# Mutating a nanobody against an ABM domain-containing protein

The target is an ABM domain-containing protein: MIVGTMDPRNATTREDRLMIVVQGDFTIKPGKRDEAIAAMTKVAKATQQEAGCIRYNFYADLEDPNRFIVYEEWESQAHLDAHLASDNPPPHMVEFRKANENIRESADVHFMTAERIQR

The starting nanobody, numbered sequentially along its chain: QVQLQESGGGLVQAGGSLRLSCATSTHILGLATMAWFRQAPGKEREFVAVLEWYFGNTDYANSVKNRFTISRDNAKNTVYLQMNSLKPEDTAVYYCAASNKYLLGYKEEDYDNWGQGTQVTVSS

The predicted pose of the binder on its target:
């Protein structure tokens, strides 16, 4: 295997080149599924327009109708940081967080770095 | 093991303001929930404020609501507690704490990692 030339951005670490992957697993309060899907659809559409968003969507569990995952890919840590900012959040994130307070029962969120394998 | 280090404490007159900082040893996105607790002399450590950052949920003890604000700066790996309209009863050692659970935690046992504390003294 041949290691490529140094990134011309100088002193860039491997971590700076990796995309960020987020996988959230969460459950919805009984009776809130339709409301949850509406909120998830709206926030996903808006988030997909954010700078550095490669992928962002929600997917339903096949067996438990109240379980969903969110799967996200971001170009960099800085892009994810802006998406999740507390001091100047994107408006769609403010709206989603408020809706989520009354909908979500539990959550478990994982953050990973990844490189795509070239094909 | 995450390391937490509080700073920004000190002596302030009643009605004044302070901002506490909690620096983390790892990227703050690896910390799901961050909280501030405080312990006054002779009392048990009590909840002050909490921020669950992924969903953006916050909550505050009734005694500090509308006076204190918890926030974070992801780029600086730091959580803040802005304390306004300080009262003598706010005098305490303030601790930051962190958990890897994405739920608001109000009790000490909800948190796995703790800082060493910073003294805040509010003179009357």
């Amino acid at each position: 295997m041949i290691v490529g030339t140094m990134d011309p951005r100088n002193a860039t670490t491997r971590e700076d080149r990796l995309m960020i992957v987020v996988q959230g697993d969460f459950t919805i309060k009984p009776g809130k599924r339709d409301e949850a899907i509406a909120a998830m659809t709206k926030v996903a559409k808006a988030t997909q327009q954010e700078a550095g968003c490669i992928r962002y969507n929600f997917y339903a569990d096949l067996e438990d109708p109240n379980r969903f995952i969110v799967y996200e890919e971001w170009e960099s840590q800085a892009h994810l940081d802006a998406h999740l900012a507390s001091d100047n959040p994107p408006p769609h994130m403010v709206e989603f967080r408020k809706a989520n307070e009354n909908i979500r029962e539990s959550a478990d969120v994982h953050f990973m770095t990844a490189e795509r394998i070239q094909r | 093991q995450v390391q937490l280090q509080e700073s920004g404490g000190g002596l302030v007159q009643a009605g004044g303001s302070l901002r506490l900082s909690c620096a983390t040893s790892t990227h703050i996105l690896g910390l799901a929930t961050m909280a501030w607790f405080r312990q006054a002399p002779g009392k048990e450590r009590e909840f002050v404020a909490v921020l669950e950052w992924y969903f953006g949920n916050t909550d505050y003890a009734n005694s500090v609501k509308n006076r204190f604000t918890i926030s974070r700066d992801n780029a600086k790996n730091t959580v803040y507690l802005q304390m306004n309209s300080l009262k003598p009863e706010d005098t305490a050692v303030y601790y930051c704490a962190a958990s890897n659970k994405y739920l608001l935690g109000y009790k000490e046992e909800d948190y796995d990692n703790w800082g060493q504390g910073t003294q805040v003294t509010v003179s009357s």

All structures and binding effects described here are computed predictions, not laboratory measurements.

## 1. G56→A

G56→A, in the binder's CDR2, leaves predicted affinity about the same. Glycine only grazes the target's helical residue R97, whereas the methyl group of alanine rests against it. This small contact brings no clear benefit, so the starting design remains the reference.

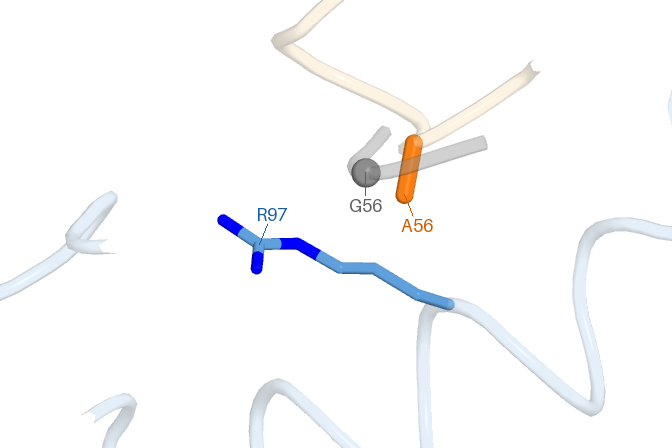
G56→A beside target R97, with the old side chain gray, the new one orange and target residues blue. Here and below, any dashes link polar atoms that lie close in one sampled model; the description keeps to bonds found in a majority of the models.

## 2. Y102→W

In CDR3, Y102→W is computed to be roughly neutral. Tyrosine lies against the target's strand residues A107 and V109. The larger indole covers D108, V109 and F111 and hydrogen-bonds to the V109 backbone, but gives up A107. Either ring seems to suit this surface, and the reference keeps tyrosine.

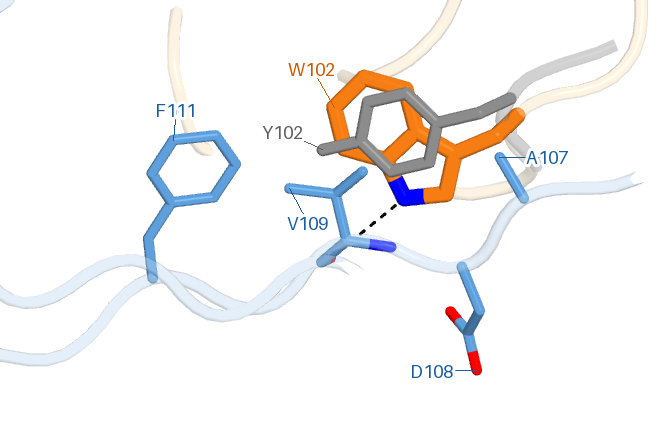
Y102→W with target A107, D108, V109 and F111.

## 3. Y102→R

The Y102→R mutant is less likely to bind, by the model, and is dropped. Where tyrosine rests on target A107 and V109, arginine cannot be placed reliably. A flexible, charged side chain is probably a poor partner for these nonpolar residues.

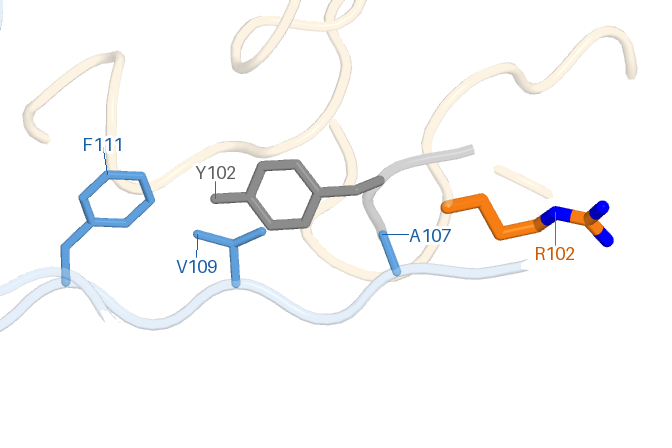
Y102→R laid onto the reference's pose, with target A107, V109 and F111.

## 4. G30→Y

G30→Y, in CDR1, is expected to enhance affinity. Glycine has no lasting contact with the target, while tyrosine hydrogen-bonds to Q77 on a target helix and leans on F111 in a strand. Its polar hydroxyl and aromatic ring plausibly suit this mixed site. Binder H27 also gains a hydrogen bond to target D81, and binder R72 settles against target S86. This mutant becomes the reference.

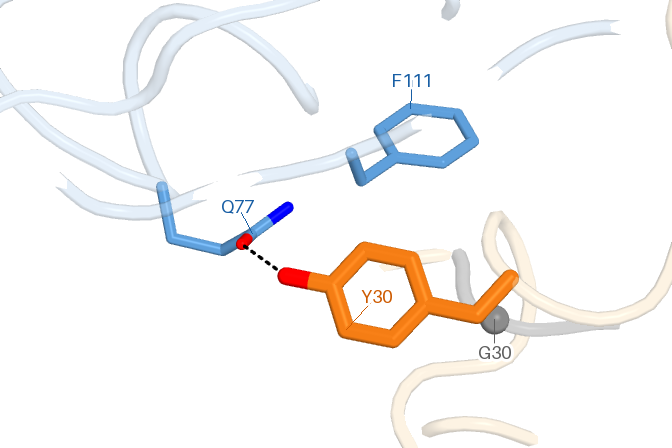
G30→Y with target Q77 and F111.

## 5. L103→N

With L103→N in CDR3, the model finds binding about as likely as before. Neither the nonpolar leucine nor the polar asparagine engages the target consistently, which fits the lack of effect. The reference is unchanged.

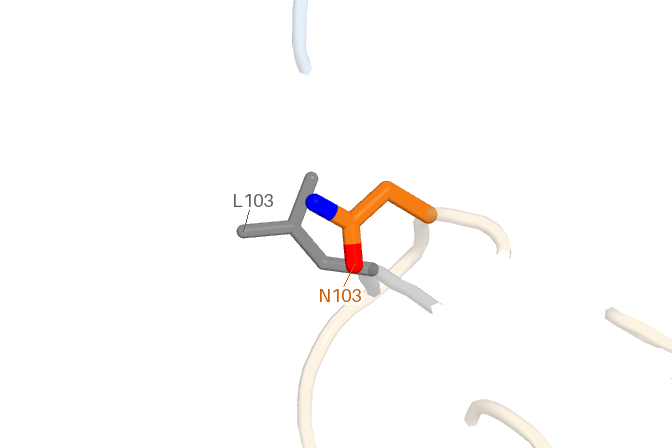
L103→N, with no target residue near enough to draw.

## 6. Y30→T

Y30→T is computed to be unfavorable. The hydrogen bond to target Q77 and the contact with F111 both disappear. Threonine has a hydroxyl too, but is presumably too short to reach. Elsewhere, binder F55 picks up target N100, while binder R72 loses its packing against target S86. Y30 stays.

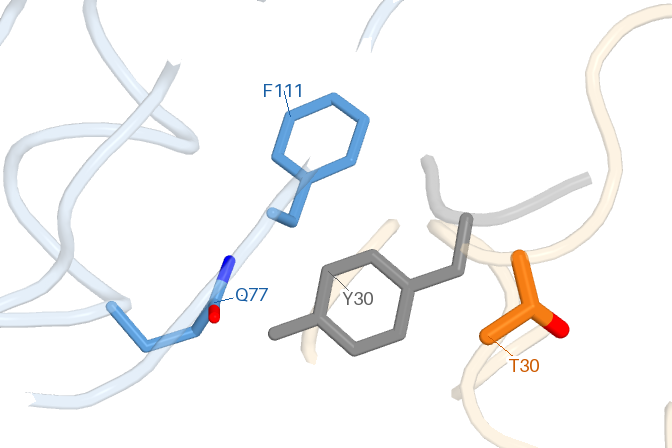
Y30→T with target Q77 and F111.

## 7. A32→G

The CDR1 mutation A32→G is expected to reduce affinity and is not kept. Neither residue has a stable target contact, yet binder Y102 loses its packing against target A107 and D108. The effect may be indirect: glycine frees the backbone and removes a methyl group that could support the binding loops.

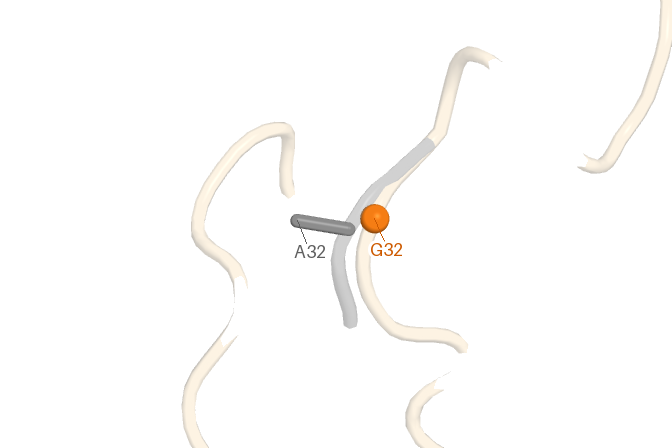
A32→G, with no target residue close enough to show.

## 8. Y54→R

Y54→R, in CDR2, makes binding far less likely, by the model. The reference tyrosine sits against target V109, but arginine finds no well-defined position. A likely reading is that this site favors an aromatic ring and makes a charge costly to bury. The mutant is discarded.

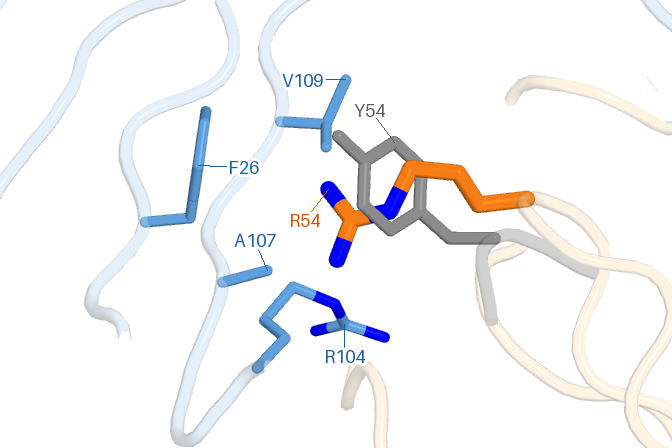
Y54→R with target F26, R104, A107 and V109.

## 9. Y54→K

Y54→K is computed to be strongly unfavorable. Like arginine, lysine has no dependable placement to replace tyrosine's contact with target V109. The target's acidic E72 is nearby, having a hydrogen bond to Y54 in the starting design, but it apparently cannot compensate for putting a positive charge in largely nonpolar surroundings. Y54 is retained.

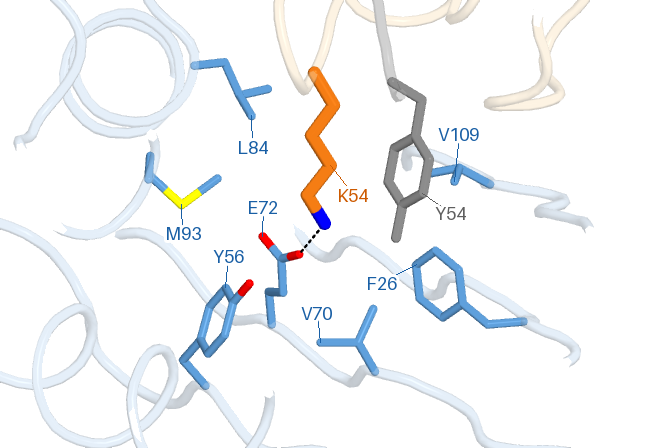
Y54→K with target residues including F26, E72, L84 and V109.

## 10. Y30→I

For Y30→I, the expectation is reduced affinity. Isoleucine holds neither target Q77 nor F111, suggesting that hydrophobicity cannot replace tyrosine's reach and hydroxyl. In the binder's framework, R72 loses its packing against target S86 and N74 its hydrogen bond to the target D81 backbone, although binder F55 gains target N100. The reference stands.

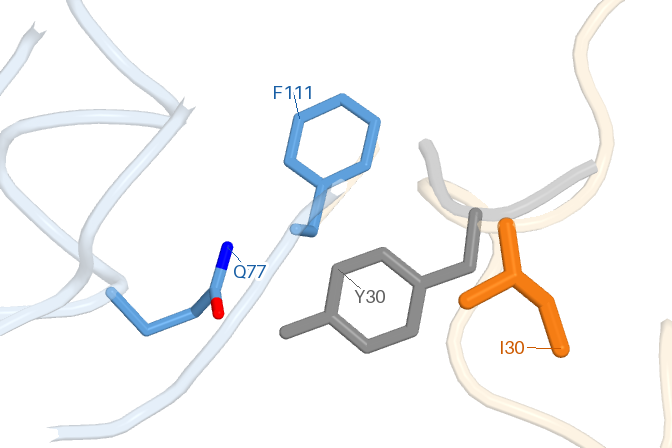
Y30→I with target Q77 and F111.

## 11. W53→L

The CDR2 mutant W53→L is more likely to bind, by the model. Tryptophan touches target L84 and F111, whereas leucine makes no persistent contact. The gains lie elsewhere: binder F55 reaches target F26, binder R72 gains a hydrogen bond to target S86, and binder Y102 gains one to the target V109 backbone. Removing the bulky indole may let these residues seat better. The mutation joins G30→Y in the reference.

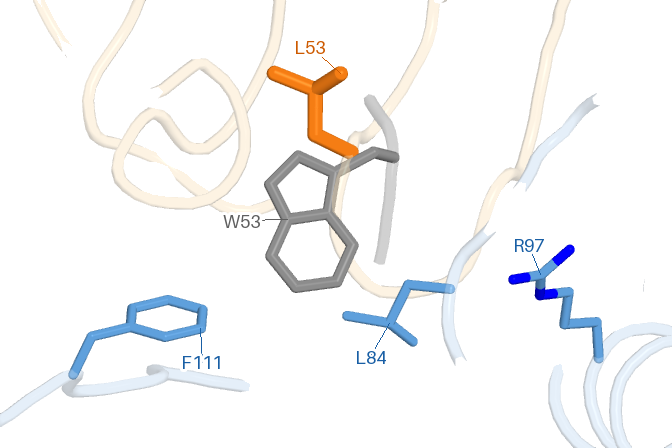
W53→L with target L84, R97 and F111.

## 12. L103→N

L103→N, now made alongside L53, is computed to be favorable and enters the reference. Position 103 still has no stable target contact, but binder Y54 gains packing against target F111, and binder F55 against target V109, perhaps through a shift in the loops. The same mutation is neutral alongside W53, so its value appears to depend on the surrounding sequence.

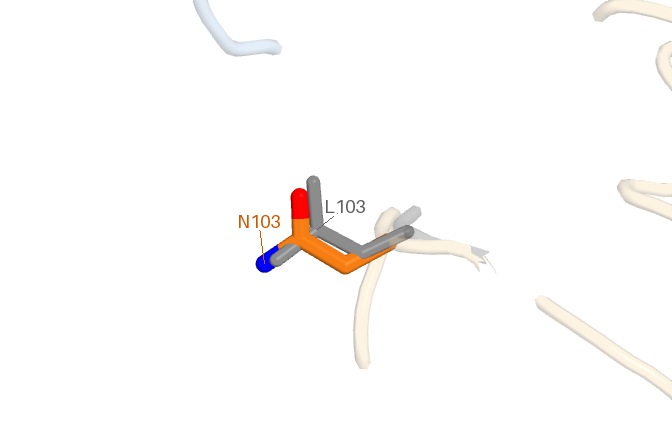
L103→N, with no target residue within drawing range.

## 13. D110→E

D110→E, in CDR3, is expected to have little effect on affinity. It lengthens the side chain while preserving the charge, and neither version holds on to the target. Binder F55 loses contact with target F26 at no evident cost. The reference keeps D110.

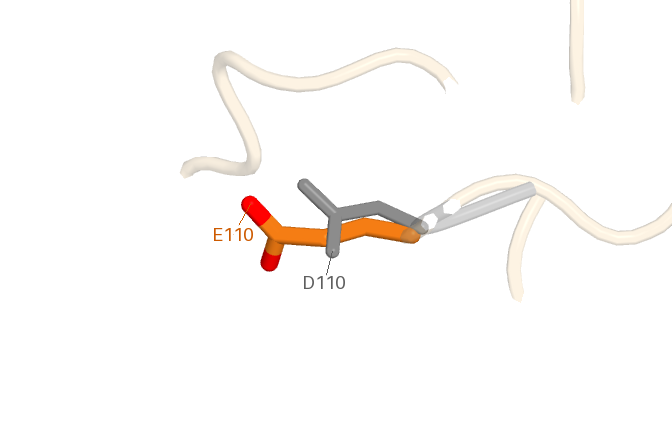
D110→E, with no target residue near enough to show.

## 14. A32→G

Repeated on the current reference, A32→G lowers the modelled likelihood of binding. Again the contacts change at other positions: binder L29 gains target F111, while binder F55 loses target V109. A loss in both backgrounds supports the idea that alanine helps shape the loops, and it stays.

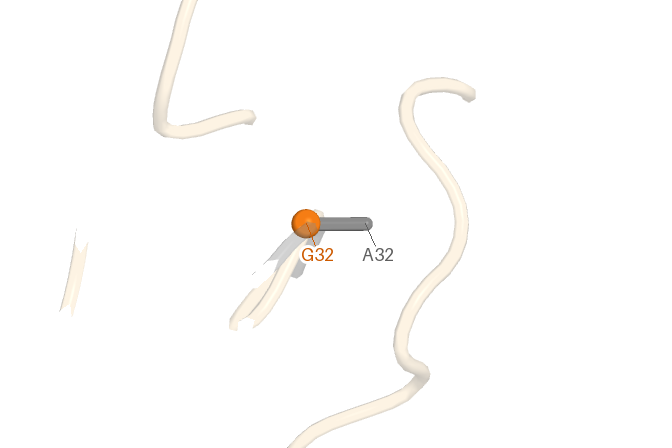
A32→G, with no target residue close enough to draw.

## 15. L29→F

L29→F, in CDR1, is expected to reduce affinity sharply. Leucine nestles against the target's helical L80 and L84. Phenylalanine keeps both and adds D81 and F111, and binder F55 gains target N100. However, binder Y30 loses its hydrogen bond to target Q77 and its packing against Q77 and F111. The larger ring seems to displace a more valuable neighbor, so L29 remains.

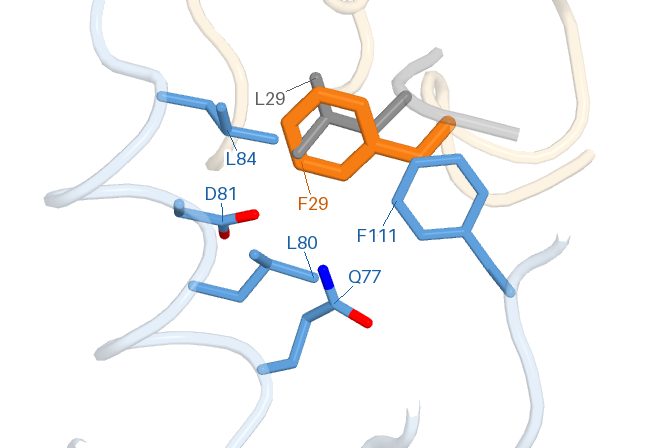
L29→F with target Q77, L80, D81, L84 and F111.

## 16. E52→D

The model rates E52→D, in CDR2, as unfavorable, and it is set aside. Both acids form a salt bridge with target R104, so the contacts do not explain the loss. The shorter aspartate might make that bridge with poorer geometry.

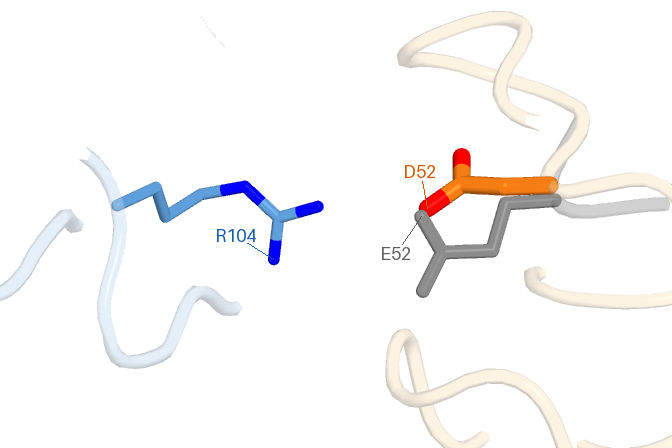
E52→D with target R104.

## 17. Y102→H

Y102→H leaves the nanobody less likely to bind, by the model. Histidine preserves the contacts with target A107, D108 and V109, including the backbone hydrogen bond. Yet binder E52 loses its salt bridge to target R104, and binder Y54 and F55 lose target F111 and F26, respectively. New contacts from binder F55 to target N100 and binder N57 to target R104 apparently do not compensate. The smaller ring may alter how CDR2 sits, and tyrosine is kept.

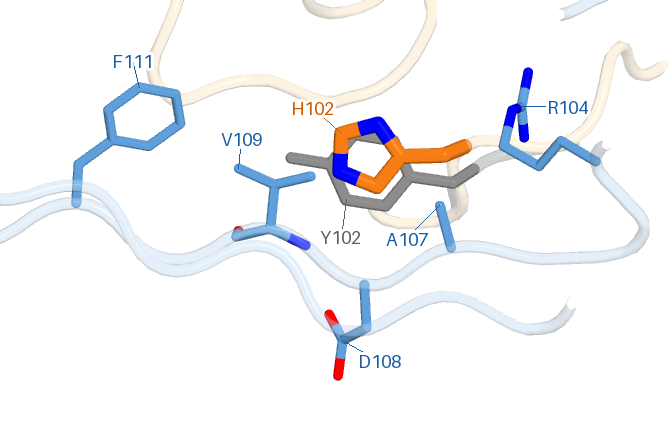
Y102→H with target R104, A107, D108, V109 and F111.

## 18. Y30→L

Y30→L is computed to be highly unfavorable and is not adopted. Leucine still touches target F111, as binder L29 now does too, but both the hydrogen bond and the packing with target Q77 are gone. Like threonine and isoleucine, it seems unable to span the helix and strand as tyrosine does.

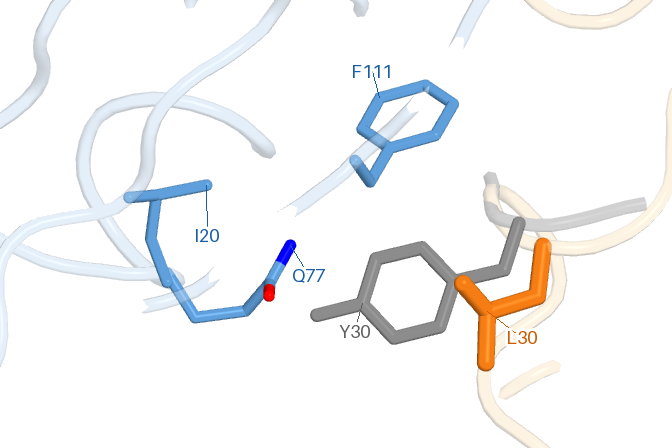
Y30→L with target I20, Q77 and F111.

## What the target wants from a binder

The best design carries G30→Y + W53→L + L103→N. It is predicted to be far more likely to bind than the starting nanobody, with moderate confidence in the modelled interface.

Its sequence: QVQLQESGGGLVQAGGSLRLSCATSTHILYLATMAWFRQAPGKEREFVAVLELYFGNTDYANSVKNRFTISRDNAKNTVYLQMNSLKPEDTAVYYCAASNKYNLGYKEEDYDNWGQGTQVTVSS

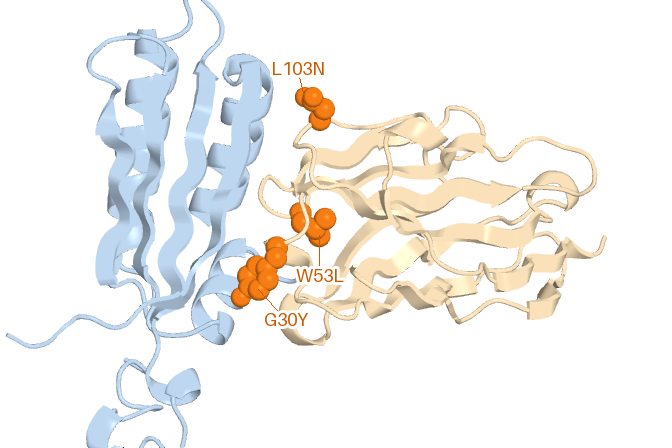
The final complex, with the target pale blue, the binder pale orange and the side chains from G30→Y + W53→L + L103→N as orange spheres.

The predictions favor aromatic side chains along the target strand from A107 to F111. Binder position 30 does best with tyrosine, linking target F111 to Q77. Binder Y54 combines nonpolar packing with a hydrogen bond to target E72, while binder F55 covers target F26, A107 and V109. Binder position 102 favors a large ring, with tryptophan matching tyrosine in the starting background.

Around this core, the model prefers leucine at binder position 29 against target L80 and L84, and glutamate at 52 opposite target R104. Binder H27, R72 and N74, which are not varied, add hydrogen bonds along the target's Q77 to S86 stretch. Without steady target contacts of their own, binder A32, L53 and, alongside L53, N103 are also favored.

In the binder, the predictions argue against positive charge at 54 or 102, histidine at 102, smaller nonaromatic residues at 30, glycine at 32 and aspartate at 52. They also disfavor bulky rings at 29 and 53, where extra contacts appear to come at the expense of other interface residues.